# Editing an antibody Fv against an HTH crp-type domain

The starting design was an antibody Fv modelled against an HTH crp-type domain-containing protein from Gammaproteobacteria. It sat across a pair of target strands and the loops and helices beside them. All structures and binding changes described here were computed, not observed.

Target sequence: MIALLEDVTFSAIDTRLSKVLLAEESGIITLTHQELATKLGSAREVISRHLKRFEAYGWVSLNRGTVTLLDTEALGKIADKH

Starting design: VH: DVQLVESGGGLVQPGGSLRLSCTVSGITISDDPITWVRQAPGKGLEYIGYIGPIGNARYADSVKGRFTISKDTSKNTVYLQMNSLRAEDTAVYYCARFVTSKTYLDLWGQGTLVTVSS VL: DIQMTQSPSTLSASVGDRVTITCQSSQNISNNILLSWYQQKPGKAPKLLIYWISSLASGVPSRFSGSGSGTEFTLTISSLQPDDFATYYCAGLHKNPAWTFGQGTKLEIK

Folding the sequences together gives this model.
């Protein structure tokens, strides 16, 4: 199997979203998807789609109205991209 | 029903290598991450490592640099390559399904015994 | 590094007893959804009992309950049954995701 992370294209939204998520020391983000979208200058639907993709990759868990960080190393690599 | 089956355990000399397999079988193929947990005889559970749905692997410090986790999605199989084996690696090795949305290990294989001895 | 310490290491009890097992983490479990409990019988794989501190896994009898917050968590069996004699493990999930298991509590018949 080819390393899927190398094949995945990430946008500036992914980088900025990853930075916002990683800034939360507790690893739990209680901001709603709308509040995250406002913070990032984006639409709620766009943020929701990106978060669902992060969950599909196993990087976050979307439960109980929160974003729980799981694979912070993977998110850190995305946050370090331009 | 979804099942996890470990295989590849056996007797190996110190310094040797062994590859374990964790095969997912049943009606539904899962993209959930797979976690390896071991249990030395008469001891508790020890986390070893994890591989995510897109191939991102993570390791406990006790095995980092010696063990490698990989995935062959065409065979629904996760591998644990164990190198530079030591006596303290003797254990039953389990693979378990991590359910990302629930953050738990709900499905465990039966385990495969690895014995590292002269 | 987070450590999970269970007490007692061994617990002797009779059918019908109420038993409590304690799990203490070396650091605050900042997310209440990251602690779970597992049951293991000799020669068998562990079985999920409780997740998110207090939620029962599918098929687990209601005599099992979990509670706690911060650094201290408990598993309670309200009326011990013969099937409950086993070893119990708490488990904390951390970032990158890494599990730390307690050392286990062996529940034995008195």

Binder residues carry H: for the heavy chain or L: for the light chain, and target residues have no prefix. Numbering runs sequentially along each chain, without an antibody scheme.

In CDR-H2, H:P53 lay against Y57 and G58, and H:I54 against Y57 and W59. H:N56 hydrogen-bonded to D71, while H:R58 formed salt bridges with D71 and E73. CDR-H3 placed H:F98 on L70 and made backbone hydrogen bonds to the strand carrying S61 and N63. The light chain met I28 and T68 through CDR-L1, N63 and R64 through L:W52, and L70 to E73 through CDR-L3.

Each round edited the best design so far, called the parent, and was compared with it.

## Round 1: H:T103Y

H:T103Y was predicted to bind far worse. This CDR-H3 threonine had only grazed S61 and L70, and with tyrosine the complex could not be modelled reliably. A light contact need not mean spare room, and the ring may have crowded the interface or disturbed its own loop. The parent was kept.

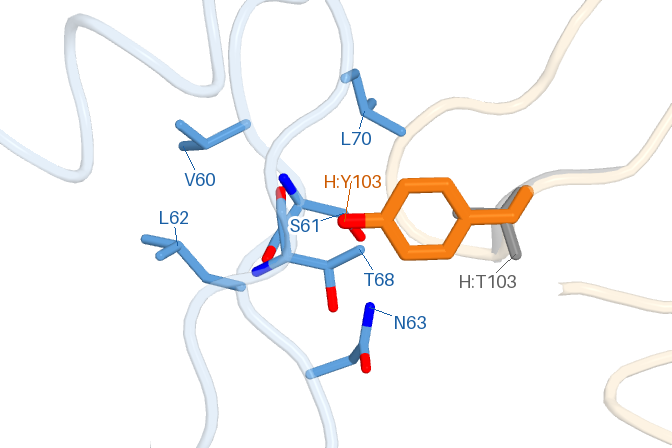
H:T103Y laid onto the parent's pose near S61, N63 and L70, with the old side chain gray, the new one orange and target residues blue. The close-ups each come from a single predicted structure, whose polar contacts are dashed; the text counts only contacts that most of the models share.

## Round 2: H:T100V

H:T100V gave a better predicted binder. Valine preserved this CDR-H3 position's backbone hydrogen bond to S61 and added packing against G58 and S61, although L:N31 lost touch with I28. Replacing threonine's hydroxyl with a methyl keeps the branched shape, and probably suited the surface left open by the target's glycine. This design became the parent.

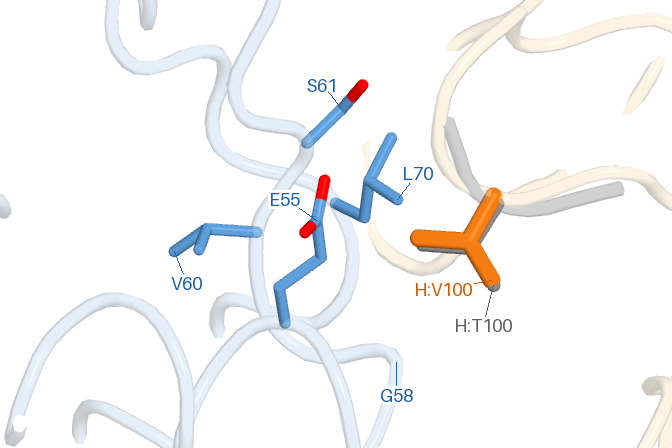
H:T100V beside target residues G58, V60 and S61.

## Round 3: L:W52N

With L:W52N, the Fv was predicted to bind worse. The CDR-L2 tryptophan had covered N63 and R64, whereas asparagine reached only R64. L:N32 gained contact with S26, including a hydrogen bond to its backbone, but L:L34 left T68. A small amide probably could not replace the broad aromatic face, and the edit was dropped.

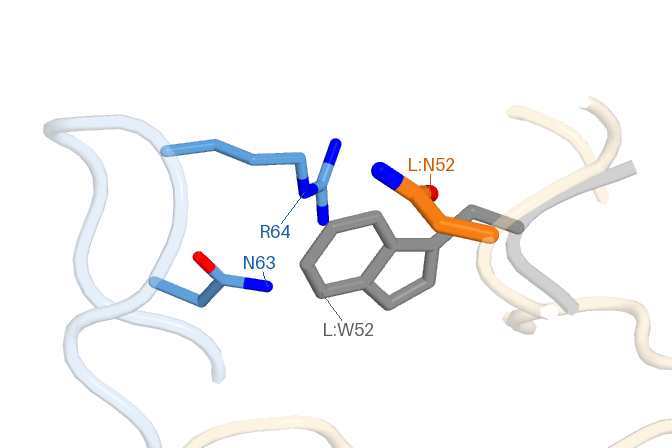
L:W52N beside target residues N63 and R64.

## Round 4: H:S101H

H:S101H was predicted to be harmful. Histidine retained serine's backbone hydrogen bonds from CDR-H3 to S61 and N63, added bonds to E55 and the L62 backbone, and rested against N63. Elsewhere, L:P97 gained contact with D71, while H:P53 lost G58 and L:L34 lost T68. These mixed changes did not clearly explain the result, but extra hydrogen bonds were no guarantee of improvement. The parent stood.

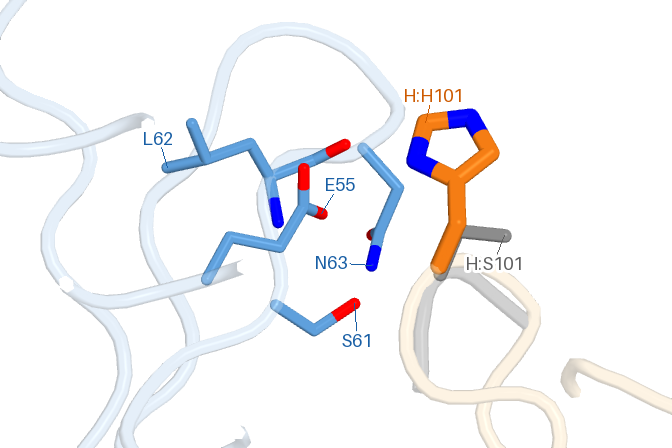
H:S101H among target residues E55, S61, L62 and N63.

## Round 5: L:S30Y

The L:S30Y variant was predicted to bind better. Serine at this CDR-L1 position had made no lasting contact, but tyrosine lay against G27 and hydrogen-bonded to the L69 backbone. Neighbouring L:N31 regained I28 and bonded to the G27 backbone, though L:L34 lost its packing with T68. Tyrosine's long ring and terminal hydroxyl seemed well suited to spanning the gap. The edit was carried forward.

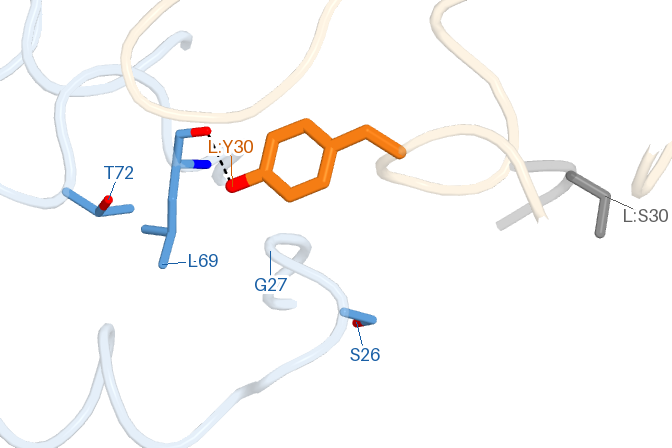
L:S30Y near S26, G27 and L69, with the old binder laid onto the new pose.

## Round 6: H:I54F

H:I54F made a far poorer predicted binder. In the parent, this CDR-H2 isoleucine nestled against L4, Y57 and W59. Phenylalanine kept Y57 and reached A56, but gave up L4 and W59. Although L:Y30 gained packing with L69, H:P53 lost G58, L:N96 lost its packing with E73, and L:P97 lost L70. The flat ring apparently fitted this hydrophobic patch poorly, so isoleucine stayed.

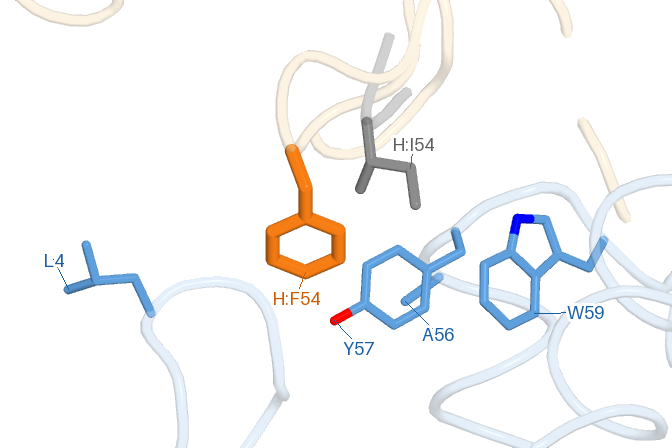
H:I54F with target residues L4, A56, Y57 and W59.

## Round 7: H:G55I

H:G55I was predicted to be very harmful. The CDR-H2 glycine had no persistent target contact, yet the isoleucine variant yielded no dependable binding arrangement. Glycine permits backbone angles that branched residues resist, so the loop may have needed it to turn, or simply lacked room. The parent was unchanged.

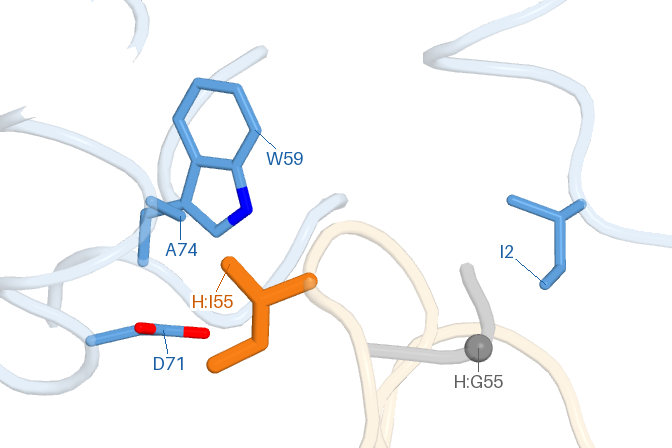
H:G55I laid onto the parent's pose near I2, W59, D71 and A74.

## Round 8: H:S101H and L:N31G

Together, H:S101H and L:N31G were predicted to be helpful. Histidine again kept the backbone bonds to S61 and N63 and added bonds to E55 and the L62 backbone. In CDR-L1, glycine surrendered asparagine's hydrogen bonds to G27 and T68 and its packing with I28 and T68, merely brushing S26 and I28. H:V100 also lost its packing against S61.

Glycine may have let CDR-L1 relax, but neither edit could take the credit. L:N31G was not tried alone, and histidine's unfavorable result in round 4 came on a parent lacking L:Y30. Both edits entered the new parent.

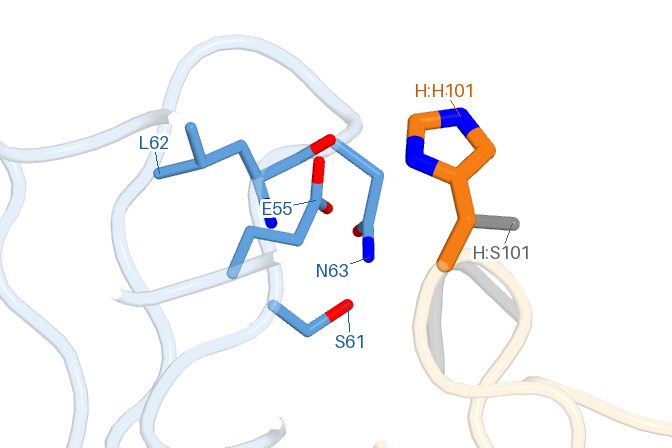
H:S101H with target residues E55, S61, L62 and N63.

## Round 9: L:L34G

Predicted binding was far worse after L:L34G. The CDR-L1 leucine had only skimmed T68, and glycine made no sustained contact. L:Y30 picked up T68 and L:P97 picked up D71, but H:P53 lost G58 and H:H101 lost its backbone bond to N63. These effects on the other chain suggested that leucine helped support the binding loops. It was retained.

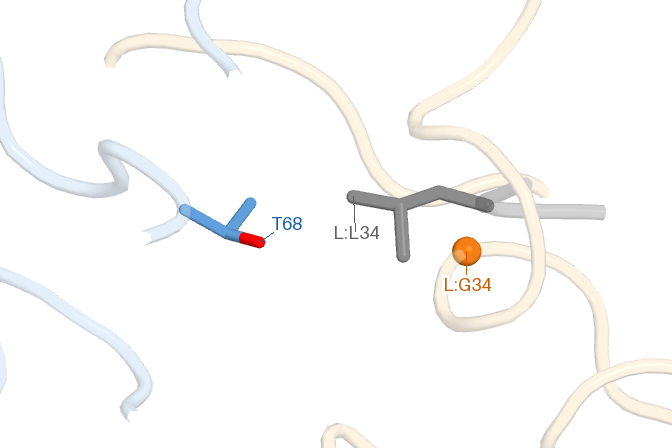
L:L34G near target residue T68.

## Round 10: H:N56L

H:N56L was predicted to bind much worse. In CDR-H2, it traded a hydrogen bond to D71 for packing against W59. H:V100 and L:P97 also gained packing, with S61 and D71 respectively. Leucine resembles asparagine in size but cannot donate a side-chain hydrogen bond, so the loss of a polar partner for D71 probably outweighed these gains. The edit was discarded.

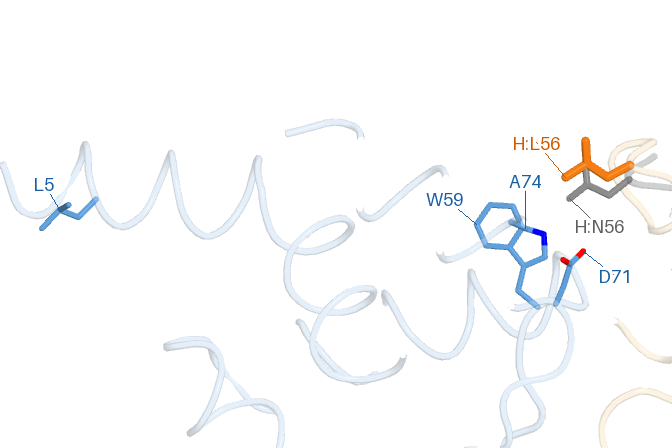
H:N56L near target residues L5, W59, D71 and A74.

## Round 11: H:I54L

H:I54L produced a poorer predicted binder. Leucine touched Y57 and W59 just as isoleucine did in this parent, so the contacts offered no explanation. The isomers branch at different carbons, which may have altered the closeness of fit or the shape of CDR-H2. The parent was kept.

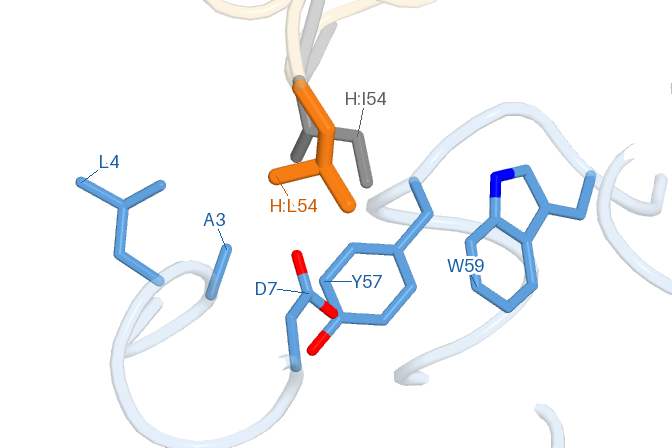
H:I54L near target residues L4, Y57 and W59.

## Round 12: H:I54Y

The H:I54Y design was predicted to bind far worse. Where isoleucine had rested against Y57 and W59, tyrosine left the Fv without a reliable placement. Taken with phenylalanine and leucine, this suggested that the site favored isoleucine's compact shape over added bulk or hydrophobicity alone. Isoleucine remained.

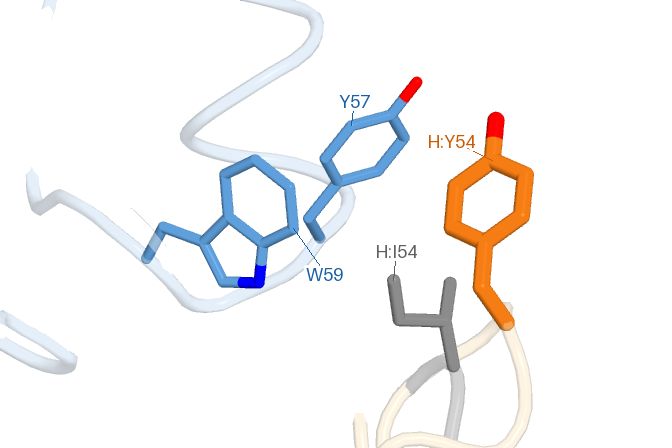
H:I54Y beside target residues Y57 and W59.

## Round 13: H:P53W and H:V100W

Combining H:P53W with H:V100W was predicted to be very harmful. Proline had lain against Y57 and G58, while valine touched G58 and bonded through its backbone to S61. The variant could not be placed with confidence. Large rings converging on G58 may have crowded the site, though the pair did not reveal which edit was responsible. Neither was kept.

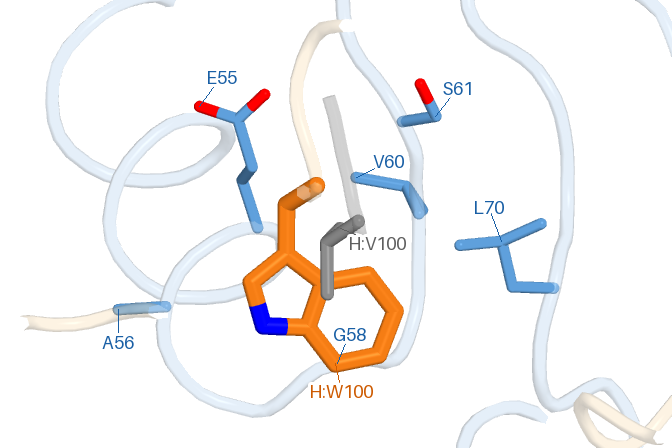
H:V100W near target residues E55, G58, V60 and S61.

## Round 14: L:G31L and L:I33R

L:G31L with L:I33R gave a far poorer predicted binder. These CDR-L1 positions had been only marginally engaged, glycine with S26 and I28, and isoleucine with R64. No trustworthy complex emerged after the edits. Leucine might have restricted the loop, or arginine might have been repelled by R64, but the effects could not be separated. The parent stood.

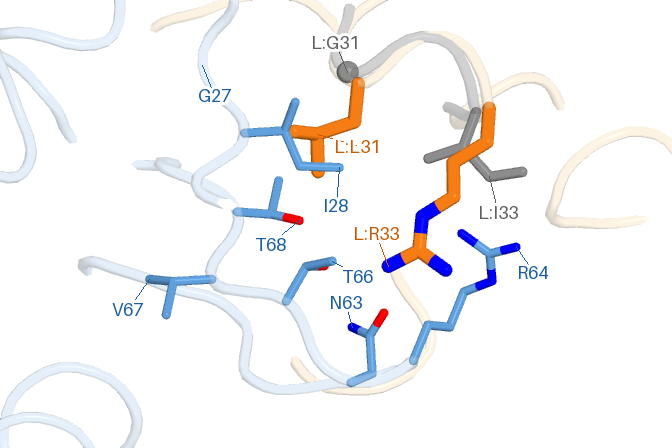
L:G31L and L:I33R laid onto the parent's pose near G27, I28, R64 and T68.

## Round 15: L:K95W and L:N96K

The CDR-L3 pair L:K95W and L:N96K was predicted to bind far worse. Tryptophan rested against T72, where lysine had only grazed L70 and T72. At position 96, the backbone-to-backbone bond with L70 survived, but asparagine's hydrogen bonds to T72 and E73 vanished, along with its packing against E73. H:V100 gained packing with S61 and H:P53 lost G58. Losing the polar network at the start of the target helix was a plausible cause, although neither edit was isolated. Both were dropped.

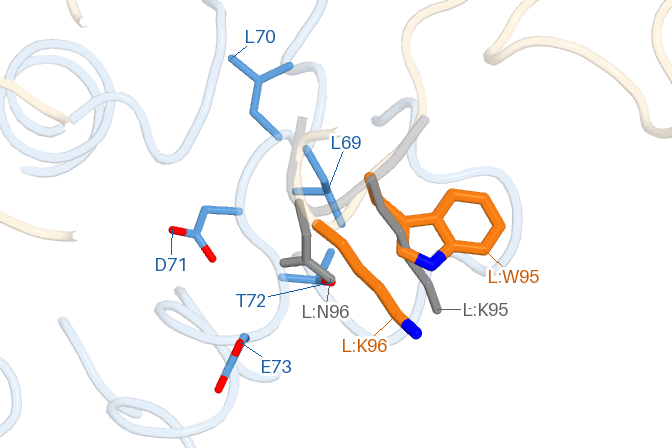
L:K95W and L:N96K near target residues L70, D71, T72 and E73.

## The final design

The best design came from round 8 and carried H:T100V, L:S30Y, H:S101H and L:N31G. It was a far better predicted binder than the start, with a confidently modelled interface.

Final design: VH: DVQLVESGGGLVQPGGSLRLSCTVSGITISDDPITWVRQAPGKGLEYIGYIGPIGNARYADSVKGRFTISKDTSKNTVYLQMNSLRAEDTAVYYCARFVVHKTYLDLWGQGTLVTVSS VL: DIQMTQSPSTLSASVGDRVTITCQSSQNIYGNILLSWYQQKPGKAPKLLIYWISSLASGVPSRFSGSGSGTEFTLTISSLQPDDFATYYCAGLHKNPAWTFGQGTKLEIK

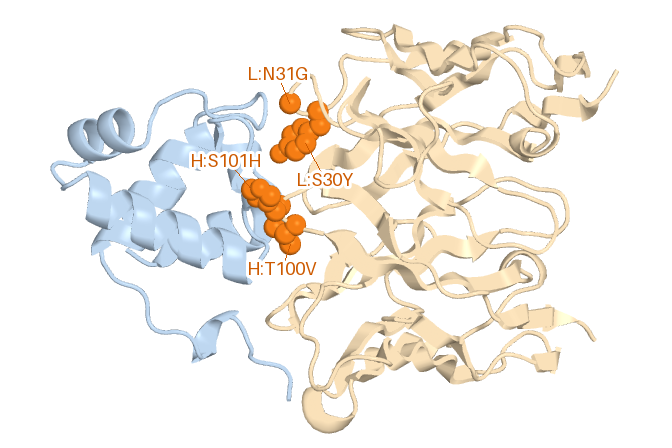
The whole final complex, with the target pale blue, the binder pale orange and side chains that differ from the start as orange spheres.

## What this target wanted

The predictions favored compact nonpolar side chains around Y57, G58 and W59, namely isoleucine at H:54 and valine at H:100, alongside H:P53. CDR-H3 held the S61 to N63 strand through backbone hydrogen bonds, with histidine at H:101 favored only in the company of L:Y30 and L:G31. Aromatic rings suited L:30, against S26, G27 and L69, and L:52, over N63 and R64.

From D71 to E73, the modelled interface relied on polar partners: H:N56, L:N96 and the unedited H:R58. H:F98 and L:P97, also never varied, covered L70.

The predictions argued against aromatic bulk at H:54 or H:103, against leucine in place of H:I54 or H:N56, and against shrinking L:W52. They also favored preserving H:G55 and L:L34, which seemed to matter despite making little or no contact with the target.